# Designing a minibinder for the Clostridium gasigenes DUF5678 domain-containing protein

Target sequence: MWVRVQNKEILIDAKFIFINRGITKKSKGIIRASAINSVEETIIGQYESMEEAKIVFEDIQSNIADGKRLYIMP

Starting binder sequence: NSSGLSPRDQAILDELIARAKIFMTKKLDAIRAKGEKITDEQLHELNMEFEREQRSLLDQLGDMKLALGILLEEMADFVLKEYPDIIPNN

The predicted pose of the binder on its target:
Amino acid sequence: MWVRVQNKEILIDAKFIFINRGITKKSKGIIRASAINSVEETIIGQYESMEEAKIVFEDIQSNIADGKRLYIMP
Amino acid sequence: NSSGLSPRDQAILDELIARAKIFMTKKLDAIRAKGEKITDEQLHELNMEFEREQRSLLDQLGDMKLALGILLEEMADFVLKEYPDIIPNN
């Protein structure tokens, strides 16, 4: 699925999408993706809480299940 | 085990965690010695450097997605526990 990186004019054809904890107060939940042609992950979204990040991650999952081809990171 | 990894993947992950702690100690001690703070972006860059260095071992994992997720959580815990003084919002 193609993903537009949060607050950037960058599209990634995401192969793997991960959620994990950040260490700073402003970025407690981080969503990362690796492109189909890359082994390196890129931060595609940063959120102030893991709860916010989990909501976005589940929304990505729902859009994949619905066969959507593009997701815009909020 | 609660991780859900095969015994082989668990052994590889345990080695990666050990190597990651050594790698991060060297990098983060240098930051601490300068009286500097680390950002999530810098930590991401260090994680990417480590993953590039350990690519041969990472490629041996059967379930790399699960193992990498665990590794990243372990390293976040390590930094928060051992280096609270270099985190800007701590």

All structures and binding outcomes here are computed predictions, not measurements.

## Around the target's V39–E41 loop

Is it true, as my colleague thinks, that the binder mutant M48N/K65Y is predicted to bind more poorly than the starting sequence?

Result: No, predicted binding is comparable. At the start, M48 in the binder's helix 2 rests against target E40 and E41, while K65 in helix 3 lies on target F16. The mutant cannot be placed reliably, so the contacts of the new amide and aromatic ring are unknown. The starting design remains the parent sequence, the best so far and the basis for the next mutant.

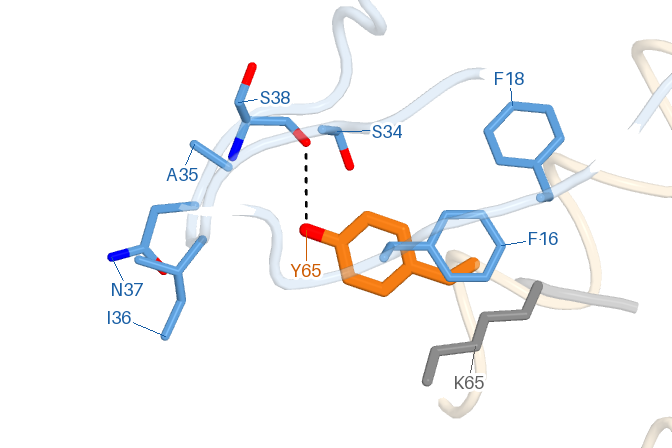
K65Y near target F16, F18 and S34–S38, with the old side chain in gray, the new one in orange and target residues in blue. These views use one predicted model apiece and draw its polar contacts as dashes; only those that persist from model to model count as bonds in the text.

Will the target be bound less tightly in the model after the replacement R55K?

Result: No, about equally tightly in the model. R55, in helix 2, touches target V39. Lysine preserves the positive charge and long flexible chain, which may explain the tolerance, although the mutant's pose is uncertain. The parent sequence keeps R55.

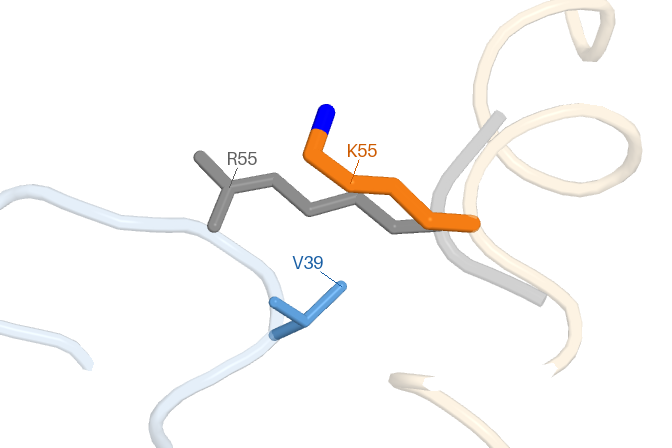
R55K beside target V39.

Is E51K/N89Y a predicted improvement over the parent sequence?

Result: No, it is on par. E51 in helix 2 sits near the like charge of target E41, and binder loop residue N89 meets target K25. Reversing the charge at 51 looks attractive, but this pair brings no clear gain, and there is no dependable pose to show why. Neither replacement is kept.

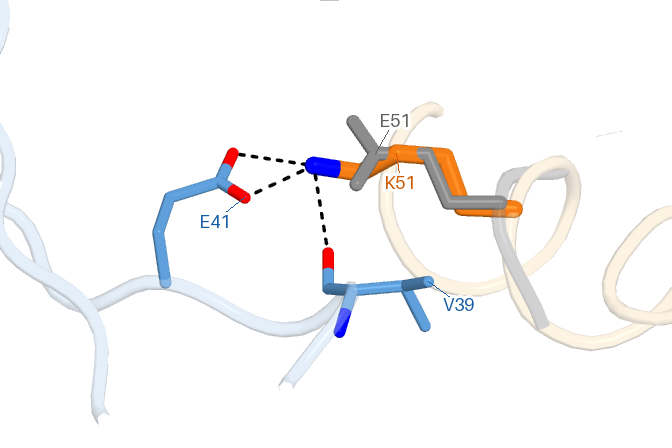
E51K beside target V39 and E41.

My colleague expects M48R/L80I to bind more poorly than the parent sequence. Does the prediction agree?

Result: No, computed binding is comparable. Arginine could in principle pair with target E40 or E41, which M48 touches, and isoleucine preserves the hydrophobic character of L80, which leans from helix 3 onto target I23. The mutant's placement is too uncertain to confirm either contact, and the parent sequence stands.

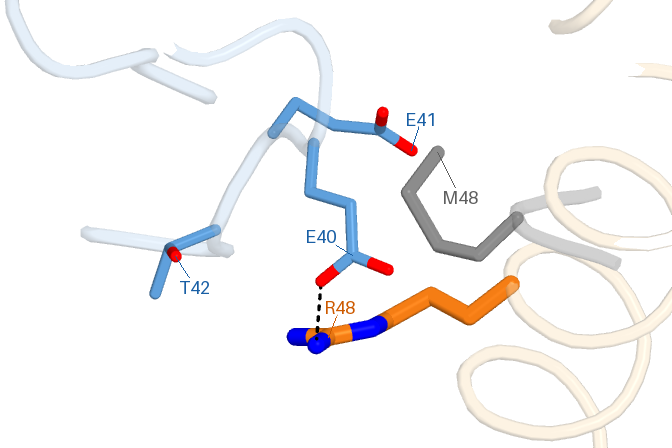
M48R near target E40, E41 and T42.

Is the target predicted to be bound less tightly after E51W?

Result: No, more tightly, by prediction. The binder's glutamate, close to target E41, gives way to a broad, uncharged ring that lies against target V39 and E41. Binder K65 gains a hydrogen bond to the target's S38 backbone and a salt bridge with its E41. Binder L72 also reaches target R32, while binder R55 leaves target V39.

Since lysine at 51 also removes the acid, yet gives no gain alongside N89Y, the new packing probably matters beyond the relief of repulsion. E51W enters the parent sequence.

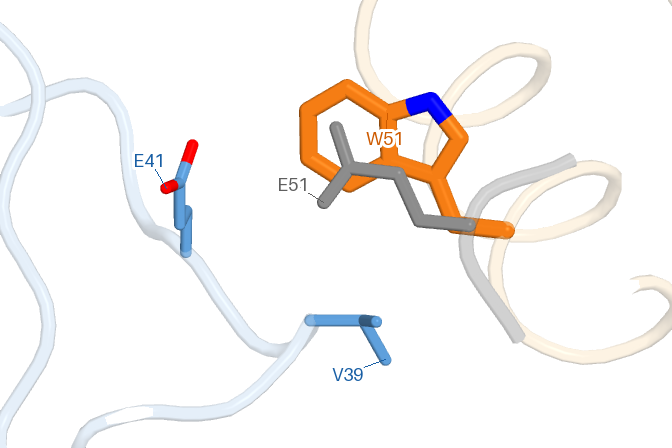
E51W beside target V39 and E41.

## Target R21 and I23, and the edge near S38

Does D77G improve on the parent sequence in predicted binding?

Result: No, it is a step backward. D77 in helix 3 forms a salt bridge with target R21, which glycine scarcely reaches. Binder K65 also loses its contact with target F18 and its bridge to target E41. The missing charge pair at 77 is a likely cause, and glycine may loosen the helix too. D77 stays.

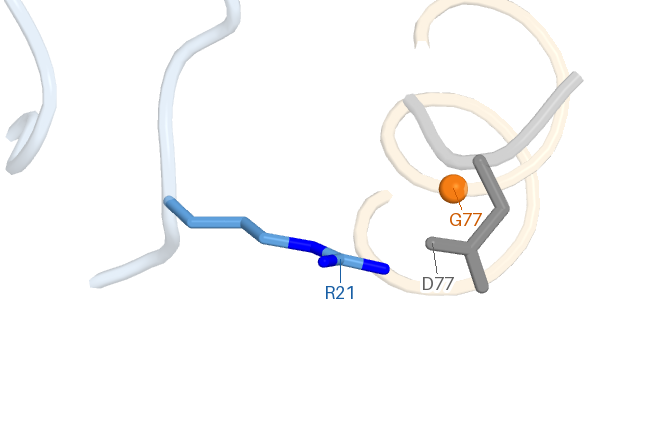
D77G beside target R21.

Is my colleague justified in expecting weaker binding from I38L/L43H than from the parent sequence?

Result: Yes, predicted binding is weaker. Binder loop residue I38 only grazes target I23 and T24, whereas L43 in helix 2 sits against that I23. A polar histidine may suit this hydrophobic partner poorly, but the mutant has no reliable pose and neither replacement is tested alone. Both are dropped.

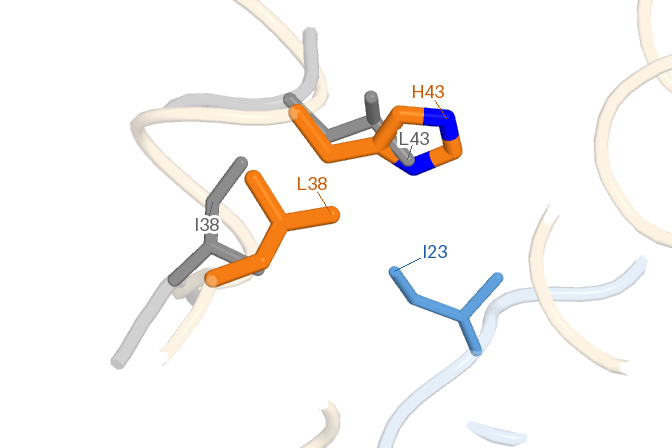
I38L and L43H near target I23.

Will the modelled binder hold the target less tightly after D77Q?

Result: Yes, less tightly in the model. Glutamine can form hydrogen bonds but cannot reproduce aspartate's salt bridge with target R21, and its actual contacts are unresolved. With both glycine and glutamine falling short, negative charge appears to be what this position contributes. The parent sequence is unchanged.

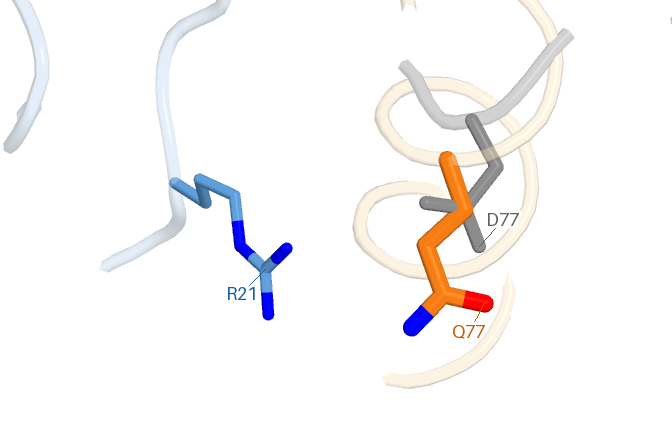
D77Q beside target R21.

Is M64Y an improvement over the parent sequence in computed binding?

Result: No, it is a setback. M64 in helix 3 nestles against target N37 and S38. A rigid, bulky tyrosine may fit there less easily than flexible methionine, though no trustworthy pose is available to check this. M64 is retained.

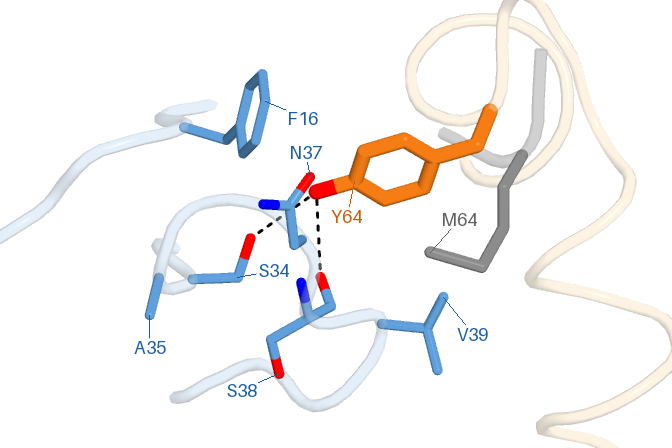
M64Y near target F16, N37, S38 and V39.

A colleague suspects that V79L lowers predicted affinity relative to the parent sequence. What is your opinion?

Result: Your colleague is right, predicted affinity falls. V79 in helix 3 only brushes target I23, and the leucine mutant cannot be positioned with confidence. The contacts do not explain this loss. V79 stays.

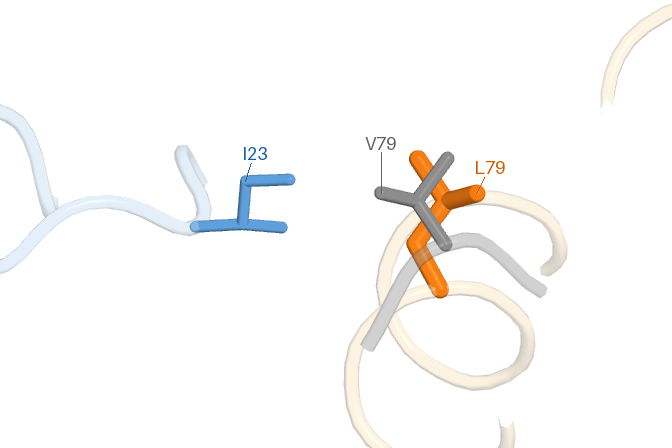
V79L beside target I23.

Should we expect the target to be bound less tightly after L80D?

Result: Yes, far less tightly, according to the prediction. L80 offers target I23 a hydrophobic surface. The mutant's pose is uncertain, but aspartate would plausibly remove that packing and put a charge beside a nonpolar side chain. The tolerance of isoleucine in M48R/L80I fits this reading. The parent sequence keeps L80.

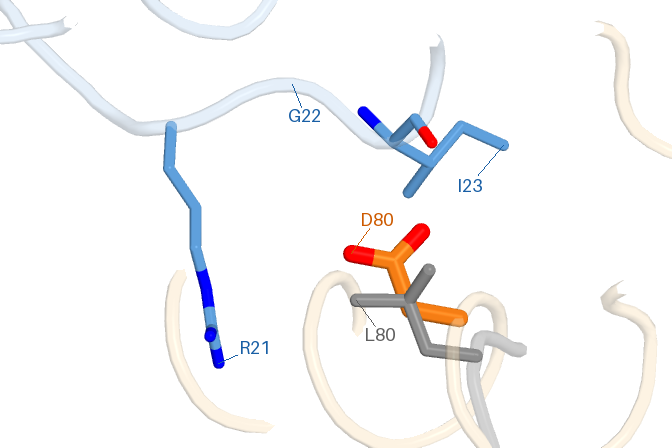
L80D laid onto the parent sequence's pose, near target R21, G22 and I23.

## Helix 3 across target N20, R21 and R32

Is L72K a predicted improvement over the parent sequence?

Result: Yes, a large one. L72 in helix 3 simply rests on target R32. Lysine keeps that contact, touches and hydrogen-bonds to target N20, and forms a salt bridge with target E41, which binder K65 gives up. Binder H44 also gains a hydrogen bond to target R32, and binder R55 returns to target V39.

A long chain with a charged tip seems to suit this polar patch well enough to outweigh the nearby positive charge of R32. L72K is carried forward.

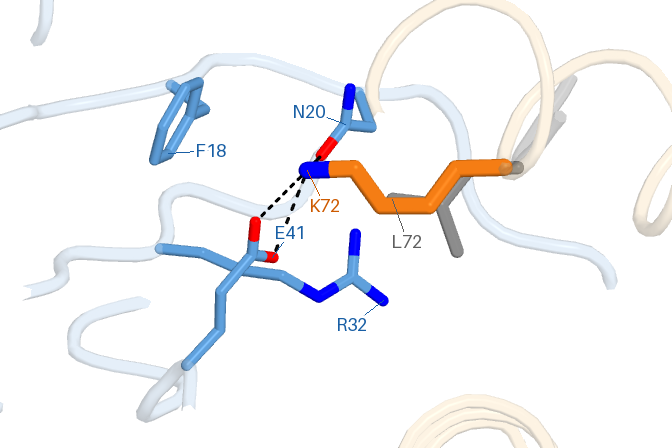
L72K among target F18, N20, R32 and E41.

Is it true, as my colleague thinks, that L58I/A76V is predicted to bind more poorly than the parent sequence?

Result: No, it is predicted to bind far more strongly. A76 in helix 3 hardly reaches target R21 and I23, while the larger valine settles against both. In helix 2, L58 has no consistent target contact, and isoleucine only skims target V39. Binder R52 gains packing against target E40, as does binder V79 against target I23.

Filling the space at 76 is a plausible explanation, but the gain can be credited only to the pair. Both replacements join the parent sequence.

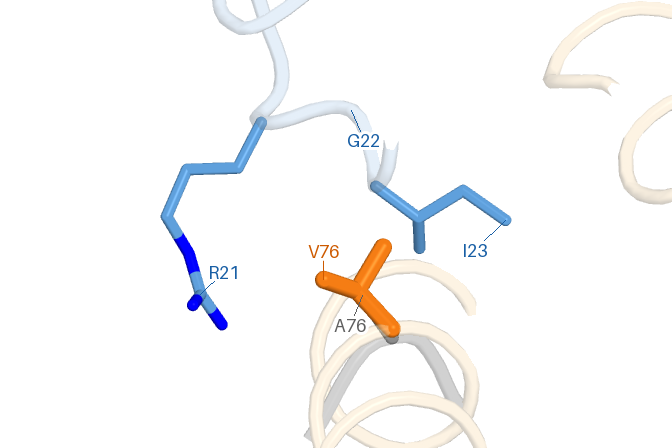
A76V near target R21, G22 and I23.

## The binder's tail and H44

Will the target be held less tightly in the model after P88D?

Result: No, modelled binding is about equally tight. In the binder's tail, both proline and aspartate make only glancing contact with target T24. Binder N89 gains packing on target K25 and a hydrogen bond to its backbone, without a clear benefit. The replacement is not kept.

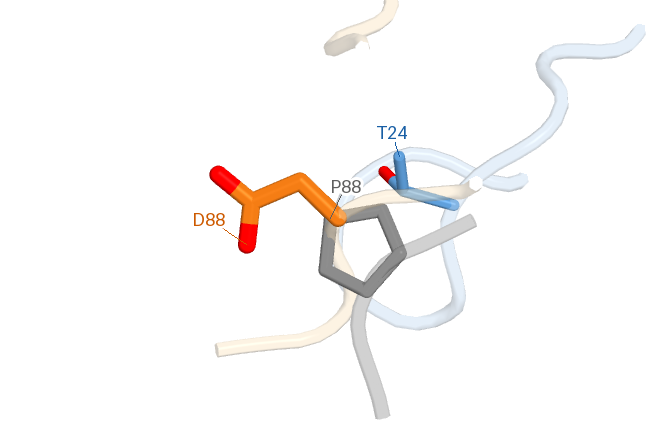
P88D beside target T24.

Does H44F/N90Y improve predicted binding over the parent sequence?

Result: No, it is a large step backward. H44 in helix 2 hydrogen-bonds to the target's R32 and E41 backbone while lying against its E41, T42 and I43. Phenylalanine touches all of these but makes neither bond. In the tail, N90 just grazes target K25 and K26, and tyrosine leans on that K25. Binder D40 loses packing with target I23 and S27, and binder R52 with target E40.

The lost hydrogen bonds are a reasonable suspect, though the two replacements cannot be separated. Neither is kept.

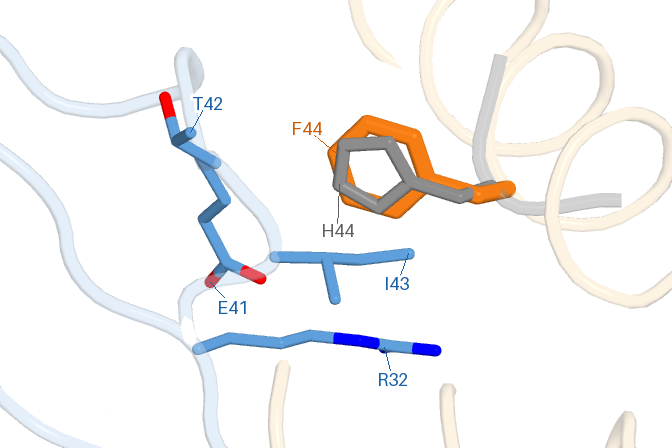
H44F among target R32, E41, T42 and I43.

My colleague expects H44N to bind more poorly than the parent sequence. Would you agree?

Result: Yes, computed binding is poorer. Asparagine preserves the hydrogen bonds to target R32 and the E41 backbone, and still meets target I43, but loses the packing against target E41 and T42. Taken with the phenylalanine mutant, this suggests that histidine serves by combining hydrogen bonding with a ring's surface. H44 stays.

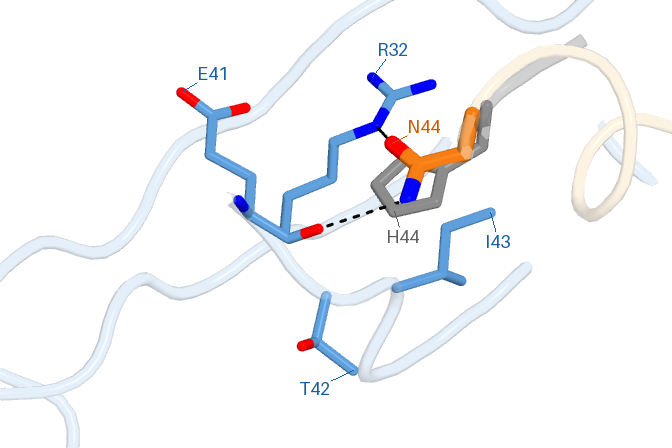
H44N among target R32, E41, T42 and I43.

## The whole interface

The best design is E51W/L58I/L72K/A76V, predicted to bind far better than the start, with a confidently modelled interface.

Final binder sequence: NSSGLSPRDQAILDELIARAKIFMTKKLDAIRAKGEKITDEQLHELNMEFWREQRSLIDQLGDMKLALGILKEEMVDFVLKEYPDIIPNN

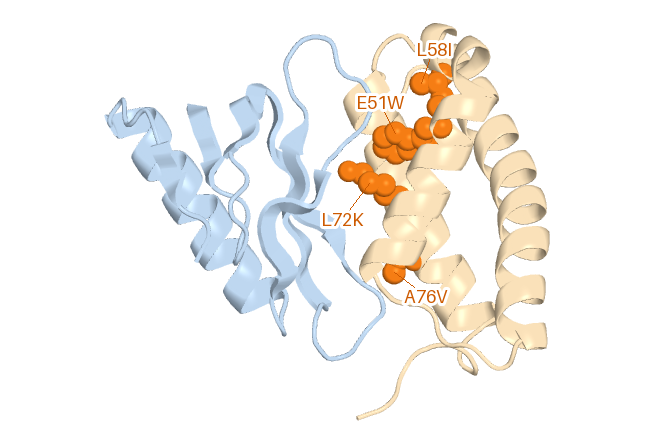
The final complex, with the target in pale blue, the binder in pale orange and the side chains that differ from the start as orange spheres.

Around the target's V39–E41 loop, the predictions favor a large aromatic residue at binder position 51, a histidine at 44 that both packs and hydrogen-bonds, and a lysine at 72 that reaches target N20 and E41. Around target I23 they favor hydrophobic side chains: binder L43, V79 and L80, plus V76, which is tested only together with I58.

Target R21 is best served by acids, with binder E73 and D77 forming salt bridges. Binder D40 hydrogen-bonds to the target's I23–T24 loop and binder R52 pairs with target E40, though these two, like E73, are never varied.

The predictions disfavor removing the charge at 77, introducing an acid at 80, or giving up either role of H44. Added bulk also needs care, since tyrosine at 64 and even leucine at 79 weaken predicted binding.